Biochemist: The target is a DUF732 domain-containing protein from Mycobacterium talmoniae, and the site is a largely helical surface with adjoining loops. The binder is an antibody Fv.

Target sequence: MRLANLLAPLVGLGVTLASPAHATGPTDTEFLHTLDQAQITYTSPDAAISYAQRVCQALDDDKPDKDILSLMISDNPTLLEWQAGAFLGASVAAYCPQHNR

Starting Fv: VH: EVQLQESGAELMKPGASVKISCKATGYDITDYIMEWIKQRPGHSLEWIGEILPKYGIIYYNEKVKGKVTFTADASSNTAYMQLSSLTSEDSAVYYCARYWLGDSYWGQGTTLTVSS VL: DIELTQSPATLSVTPGDSVSLSCRASQSVLFLLHWYQQKSHESPRLLIKYADDLDSGIPSRFSGSGSGTDFTLSINSVETEDFGVYFCQQIYNAPKTFGGGTKLDIK

Structure prediction before any mutation:
Amino acid sequence: MRLANLLAPLVGLGVTLASPAHATGPTDTEFLHTLDQAQITYTSPDAAISYAQRVCQALDDDKPDKDILSLMISDNPTLLEWQAGAFLGASVAAYCPQHNR
Amino acid sequence: EVQLQESGAELMKPGASVKISCKATGYDITDYIMEWIKQRPGHSLEWIGEILPKYGIIYYNEKVKGKVTFTADASSNTAYMQLSSLTSEDSAVYYCARYWLGDSYWGQGTTLTVSS
Amino acid sequence: DIELTQSPATLSVTPGDSVSLSCRASQSVLFLLHWYQQKSHESPRLLIKYADDLDSGIPSRFSGSGSGTDFTLSINSVETEDFGVYFCQQIYNAPKTFGGGTKLDIK
Repeated sequence: MRLANLLAPLVGLGVTLASPAHATGPTDTEFLHTLDQAQITYTSPDAAISYAQRVCQALDDDKPDKDILSLMISDNPTLLEWQAGAFLGASVAAYCPQHNR
Repeated sequence: EVQLQESGAELMKPGASVKISCKATGYDITDYIMEWIKQRPGHSLEWIGEILPKYGIIYYNEKVKGKVTFTADASSNTAYMQLSSLTSEDSAVYYCARYWLGDSYWGQGTTLTVSS
Repeated sequence: DIELTQSPATLSVTPGDSVSLSCRASQSVLFLLHWYQQKSHESPRLLIKYADDLDSGIPSRFSGSGSGTDFTLSINSVETEDFGVYFCQQIYNAPKTFGGGTKLDIK
């Protein structure tokens, strides 16, 4: 599985008209807040949440955590390692807490 | 082989400024994070911050914001850390370290002494 | 800031003993923790990365374990060159804080 090039790109190629912001619950709000505190930028909540779900899928597929971290940084060359760590932690807490270790 | 050579020891007066250099050989400094770490005598290591020169990304520990400035010069393959408004609390050994996903290479350290 | 508490502060052992050094984080840092060795008048040396991954060239008597908030560095059969100070560092969040260190002394 390939993680997206950007967690929260400044310019998306499409218009997101059916944003999950309408279905955003407390979990999504807490996740996005964590990203904001880590200074992680994203083009939309949908993009960030979708990327987090792909992180969870990679964990479900037994991809090593270190490889997921490396892929995030490769996809997003401006992302500092501690920001990638914060994203990984937030993704697990919000969307796949069974991987919380 | 990767090597980081820091500038020599500095003896400074309070209130002065100093610029510590970290010259890299064996790689291009613009491609990797350079970190700076402080160690006062008898104390643990203190992370000052990091720079990723290729993208102009800099992060400072909030505790040193306003005290420290990072720069990098691609033509000389040298990173710099400037410390301003020196006090005795700035007396320490300062390390530069190249970091990439768990791989790190350390300079030999620069001893800074701030004394009246 | 994430606080790392290392224990014990000093550990006195005889060469050949096996030891464990503890590092506890004030909040989960996942697996994002490194261990360093620093000998007197030297730069720190990376030993263990990402909690349990032995750095290249480090003797196999060193090993790391743990995740979340509780981490251990183990040295099986301590040798004389192992004496020095050991630091843990979390890389989960900025500032990338270090622990206070554990000094490994000869008994």

How do they meet?

Structural biologist: Every structure here, and every gain, loss or tie in affinity, is computed rather than measured. Binder residues carry HC or LC, for heavy or light chain, and are numbered sequentially along each; unprefixed residues are the target's. HC loops cover Pro77, Thr78 and Leu80, LC loops cover Lys66 and the helix around Gly85, and both chains reach Glu81 and Trp82. This Fv is the template until a mutant improves on it.

Biochemist: What happens with HC Tyr55 to Lys and HC Tyr99 to Asp?

Structural biologist: Predicted affinity falls sharply. HC Tyr55 lies against Pro77 and Thr78, while HC Tyr99 touches and hydrogen-bonds to Glu81. Their replacements hardly reach those partners. Lost ring packing may matter, as may an acid near Glu81, but the two effects cannot be separated.

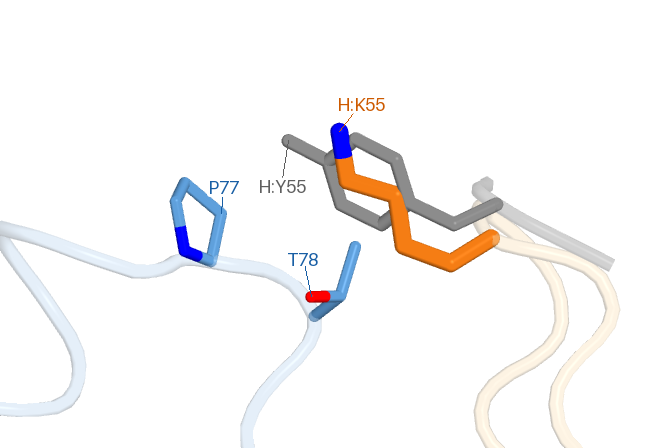
HC Tyr55 to Lys beside Pro77 and Thr78, with the old side chain gray, the new one orange and target residues blue. Each close-up shows one of several predicted models, with close polar atoms joined by dashes; the discussion ignores those that don't recur across predictions.

Biochemist: And LC Tyr50 to Phe with LC Ala94 to Ser?

Structural biologist: The pair is predicted to be strongly deleterious. In the template, LC Tyr50 rests on Lys66 and hydrogen-bonds to Glu81, and LC Ala94 meets Trp82. Phe lacks the hydroxyl for that bond, while Ser adds one beside an aromatic ring. The mutant cannot be placed reliably, so its contacts are unknown.

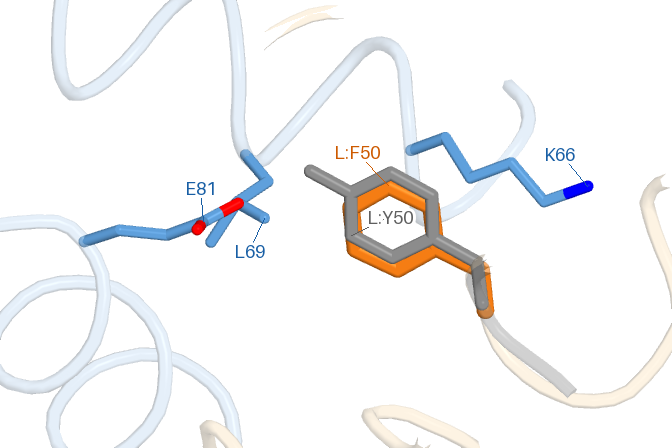
LC Tyr50 to Phe, overlaid on the template's pose, with Lys66, Leu69 and Glu81.

Biochemist: What about HC Tyr55 to Leu, HC Leu101 to Val and HC Gly102 to Ile?

Structural biologist: These are expected to reduce affinity greatly. They remove the ring beside Pro77, shorten the side chain touching Ser70 and Glu81, and add bulk where glycine grazes Glu81. Adjacent beta-branched residues might strain the loop, though without a trustworthy pose that is conjecture.

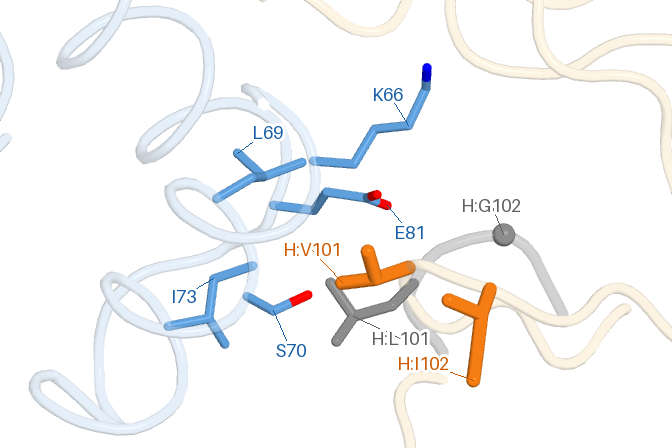
HC Leu101 to Val and HC Gly102 to Ile near Ser70, Ile73 and Glu81.

Biochemist: What does HC Tyr99 to Asn do alone?

Structural biologist: Predicted affinity increases, and this mutant becomes the template. Asn gives up the hydrogen bond and packing with Glu81 and finds no lasting partner. However, HC Trp100 now lies against Leu80 and Glu81, and HC Glu50 against Leu80. The smaller residue may let its neighbors settle closer.

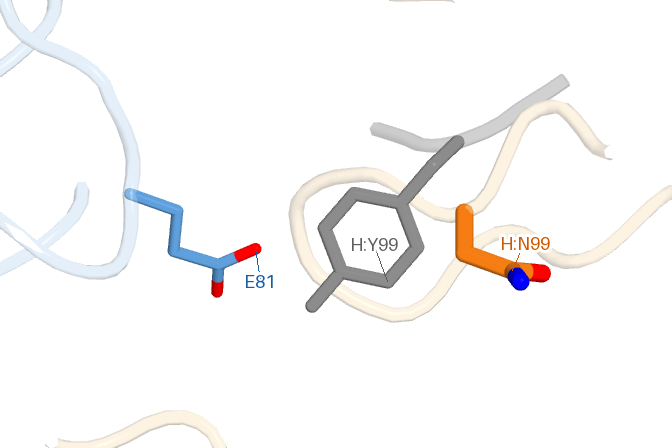
HC Tyr99 to Asn beside Glu81.

Biochemist: How about HC Glu50 to Asn?

Structural biologist: The predicted effect is negative. HC Glu50 touches Leu80 and hydrogen-bonds to Trp82, whereas Asn only brushes them. The longer side chain probably supplies the reach needed to accept a bond from the indole NH.

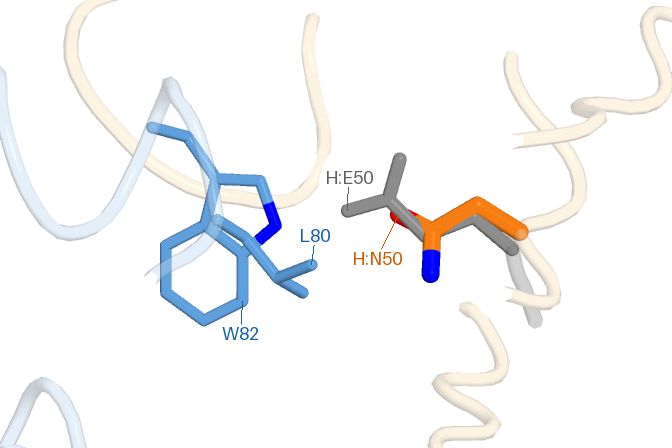
HC Glu50 to Asn with Leu80 and Trp82.

Biochemist: And HC Glu50 to Pro, LC Ile91 to Leu and LC Ala94 to Ser?

Structural biologist: Predicted affinity decreases steeply. The new LC residues keep the respective contacts with Glu81 and Trp82, but Pro cannot hydrogen-bond to Trp82, and LC Gly68 loses its backbone bond to Arg101. Gains elsewhere, including a salt bridge from LC Lys96 to Glu81, apparently fail to compensate. Pro is a plausible cause, though not an isolated one.

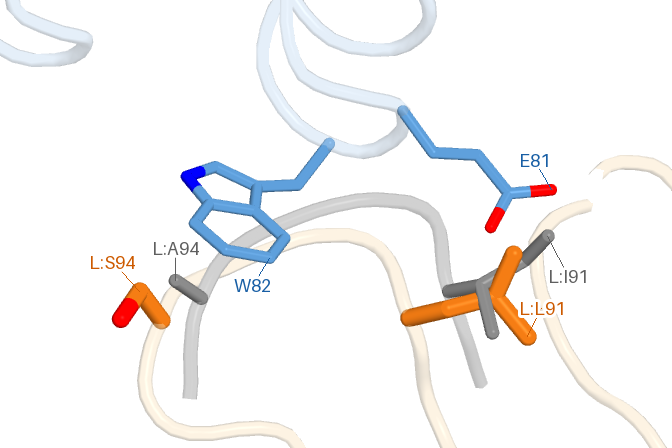
LC Ile91 to Leu and LC Ala94 to Ser with Glu81 and Trp82.

Biochemist: What comes of HC Ile57 to Leu with HC Asn99 to Tyr?

Structural biologist: Together they are predicted to be highly deleterious. Leu touches Thr78 and Leu80 as Ile does. Tyr recovers its bond to Glu81, but the packing that HC Trp100 and HC Glu50 gain alongside Asn disappears. That suggests the neighboring contacts matter in this template, although the altered branching of HC Leu57 may also contribute.

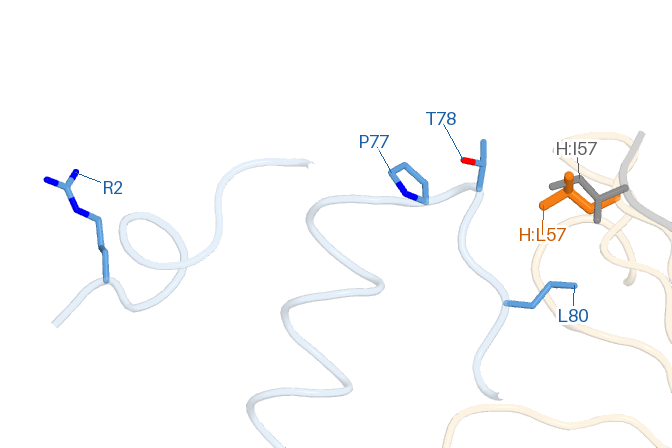
HC Ile57 to Leu near Pro77, Thr78 and Leu80.

Biochemist: And LC Ala94 to Lys?

Structural biologist: This change is expected to reduce affinity. Lys still meets Trp82, but HC Glu50 slips off Leu80, and LC Lys49 comes close to the similarly charged Lys66. A long, charged side chain may shift the interface where a methyl group fits easily.

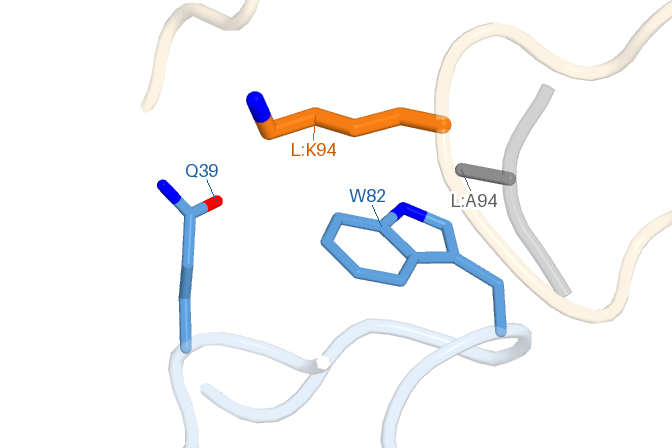
LC Ala94 to Lys with Gln39 and Trp82.

Biochemist: What of HC Leu101 to Asp, LC Tyr92 to Leu and LC Ala94 to His?

Structural biologist: The predicted effect is strongly negative. In the template, HC Leu101 contacts Ile73 and Glu81, with a backbone hydrogen bond to the latter; LC Tyr92 covers Gly85 and Gly89; and LC Ala94 touches Trp82. Asp might repel Glu81 and His might crowd Trp82, but the mutant's placement is too uncertain to tell.

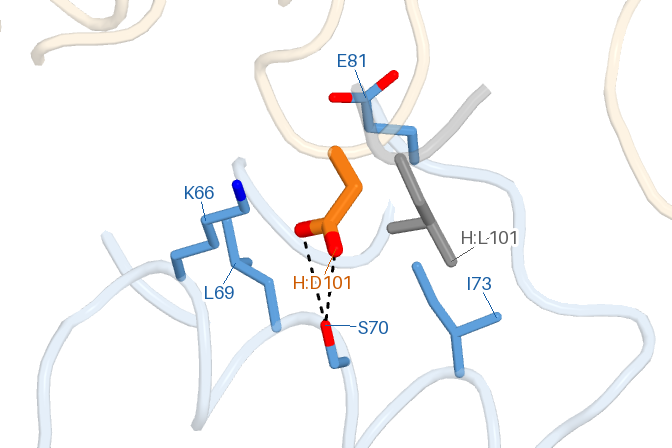
HC Leu101 to Asp near Ser70, Ile73 and Glu81.

Biochemist: How does HC Leu101 to Lys fare with LC Ile91 to Ala?

Structural biologist: Predicted affinity rises, and both changes enter the template. Lys only skims Ile73 and Glu81, and Ala largely withdraws from Glu81. Meanwhile, LC Tyr50 gains packing against Glu81 and a backbone hydrogen bond with Lys66, and LC Tyr92 reaches Ala86. HC Trp100 leaves Leu80 and Glu81, so those contacts seem dispensable here. Less hydrophobic bulk around the acid may help, but neither change can take sole credit.

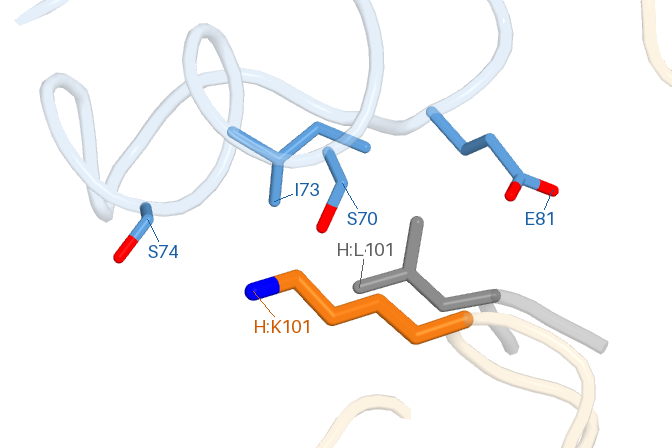
HC Leu101 to Lys with Ser70, Ile73, Ser74 and Glu81.

Biochemist: What about HC Ile57 to Leu, LC Leu30 to Phe and LC Tyr92 to Phe?

Structural biologist: The combination is predicted to be neutral, so the template stays. HC Leu57 keeps Thr78 but loses Leu80, which HC Tyr59 picks up. LC Phe30 trades Leu88 for Val92 and Arg101, and LC Phe92 trades Ala86 for Gly89. Gains and losses may simply cancel.

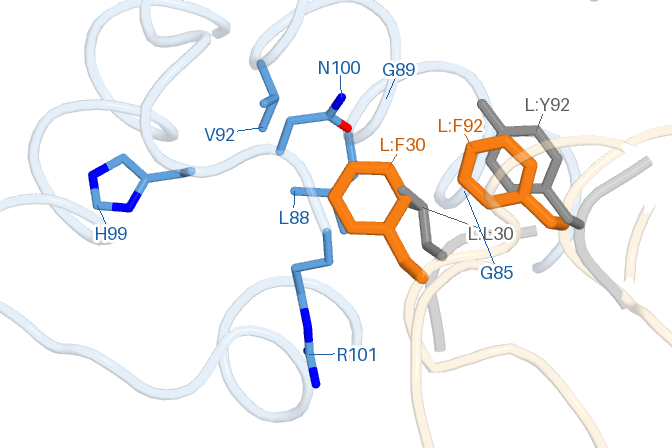
LC Leu30 to Phe and LC Tyr92 to Phe near Gly85, Leu88, Gly89, Val92 and Arg101.

Biochemist: And LC Ser28 to Asp with LC Asp53 to Trp?

Structural biologist: Predicted affinity decreases. Neither LC Ser28 nor its replacement holds a persistent contact here. LC Asp53 forms a salt bridge with Lys66, whereas Trp merely leans on it. Losing the charge pair is the likelier explanation, even though LC His34 gains a hydrogen bond to Glu81.

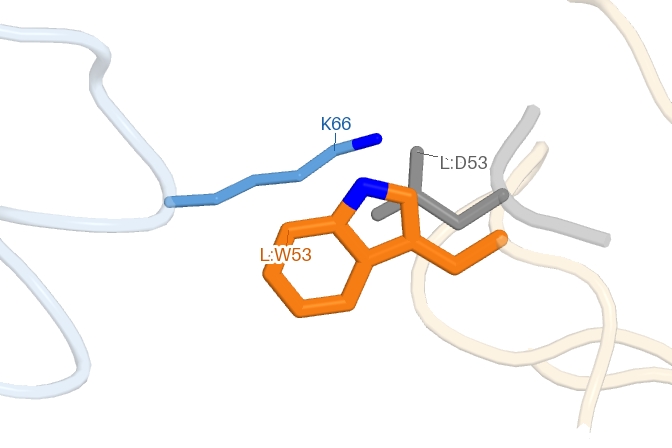
LC Asp53 to Trp beside Lys66.

Biochemist: What does LC Phe31 to Tyr do?

Structural biologist: It is expected to reduce affinity markedly. Phe nestles among Asp65, Lys66, Leu69, Leu88 and Arg101, while Tyr retains only Asp65. LC Asp52 also loses its salt bridge to Lys66, and LC Tyr50 its backbone bond there and its packing on Glu81. The snug space probably cannot accommodate a hydroxyl, so nearby contacts suffer too.

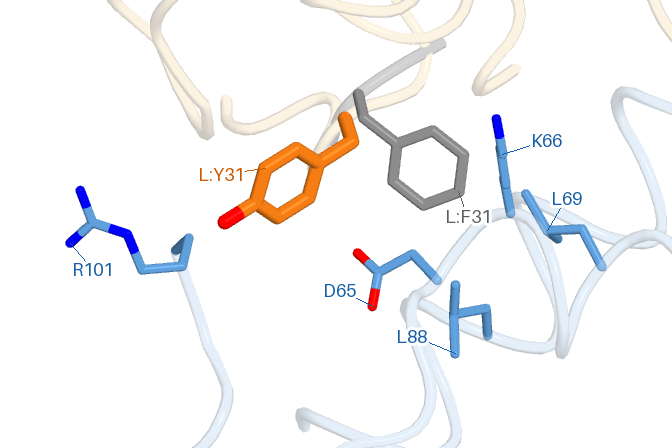
LC Phe31 to Tyr with Asp65, Lys66, Leu69, Leu88 and Arg101.

Biochemist: How about HC Asn99 to Tyr, HC Trp100 to Phe and LC Leu30 to Trp?

Structural biologist: This mutant is predicted to be beneficial and becomes the template. LC Trp30 keeps Leu88 and Gly89 and extends its broad ring to Val92, Asn100 and Arg101. HC Tyr99 bonds to Glu81 again. HC Phe100 gives up Trp's contact with Ile73, while HC Lys101 now touches and hydrogen-bonds to Ser70. Asn outperforms Tyr in the starting Fv, so either the new surroundings suit HC Tyr99 or the other changes outweigh its cost.

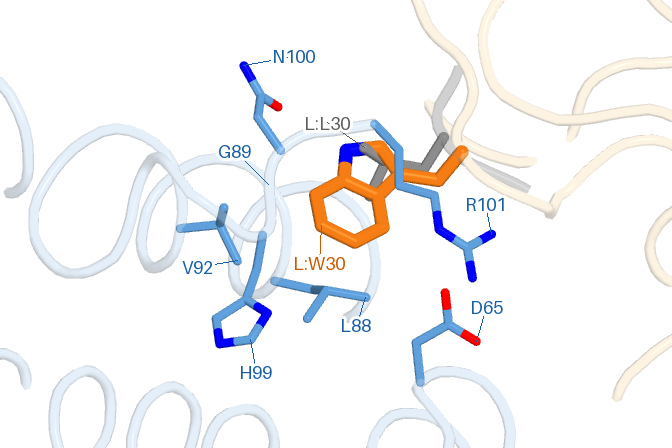
LC Leu30 to Trp near Leu88, Gly89, Val92, Asn100 and Arg101.

Biochemist: And LC Tyr50 to Val?

Structural biologist: Predicted affinity falls a long way. Val keeps the packing and backbone bond with Lys66 but loses Leu69 and Glu81, and HC Lys101 lets go of Ser70. Spanning these residues seems to take a long ring with a hydroxyl at its tip, which also fits the earlier mutant containing LC Phe50.

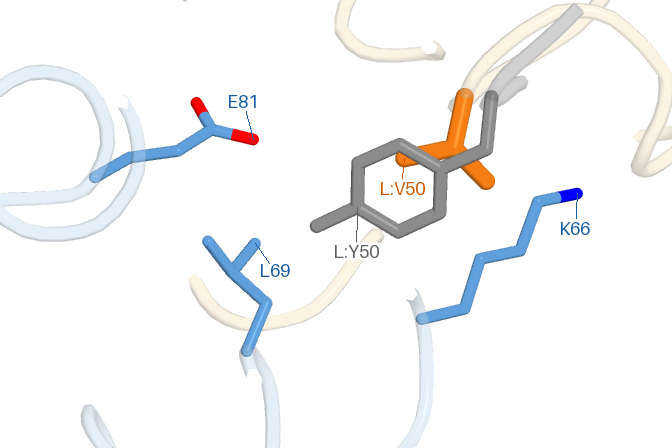
LC Tyr50 to Val with Lys66, Leu69 and Glu81.

Biochemist: What happens with HC Tyr55 to His?

Structural biologist: Predicted affinity is essentially unchanged, and the template keeps Tyr. His lies against Pro77 and Thr78 just as Tyr does, suggesting that a smaller flat ring serves this loop about equally well.

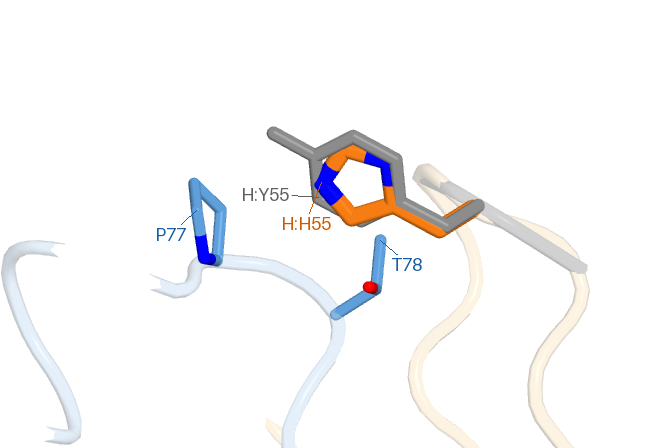
HC Tyr55 to His beside Pro77 and Thr78.

Biochemist: Which design comes out best overall?

Structural biologist: The current template, whose predicted affinity is far above the starting Fv's, with a confidently modelled interface. It carries HC Trp100 to Phe, HC Leu101 to Lys, LC Leu30 to Trp and LC Ile91 to Ala, with HC Tyr99 restored.

Final Fv: VH: EVQLQESGAELMKPGASVKISCKATGYDITDYIMEWIKQRPGHSLEWIGEILPKYGIIYYNEKVKGKVTFTADASSNTAYMQLSSLTSEDSAVYYCARYFKGDSYWGQGTTLTVSS VL: DIELTQSPATLSVTPGDSVSLSCRASQSVWFLLHWYQQKSHESPRLLIKYADDLDSGIPSRFSGSGSGTDFTLSINSVETEDFGVYFCQQAYNAPKTFGGGTKLDIK

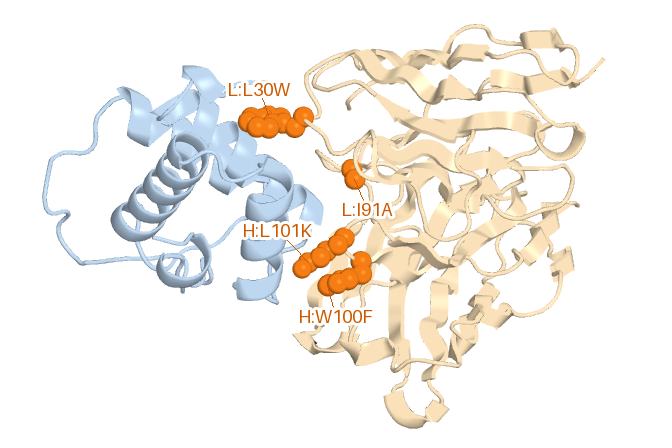
The whole final complex, with the target pale blue, the binder pale orange and side chains that differ from the start as orange spheres.

Biochemist: So what does this target want from a binder?

Structural biologist: The predictions most clearly favor LC Phe31 against Asp65, Lys66 and Leu69, LC Tyr50 spanning Lys66 and Glu81, and HC Glu50 with the small LC Ala94 at Trp82. They accept either HC Tyr55 or HC His55 over Pro77 and Thr78, and appear to favor LC Asp52 and LC Asp53 pairing with Lys66.

Supported only in combination are a large aromatic, LC Trp30, reaching Val92 and Arg101; a long hydrogen-bond donor, HC Lys101, bonding to Ser70 and Ser74; and a small LC Ala91. HC Tyr99 and HC Phe100 are best judged together with their neighbors.

The predictions disfavor adding a hydroxyl to LC Phe31, shortening LC Tyr50 or HC Glu50, and replacing LC Ala94 with Lys. More tentatively, they argue against putting Asp in the HC loop that faces Glu81.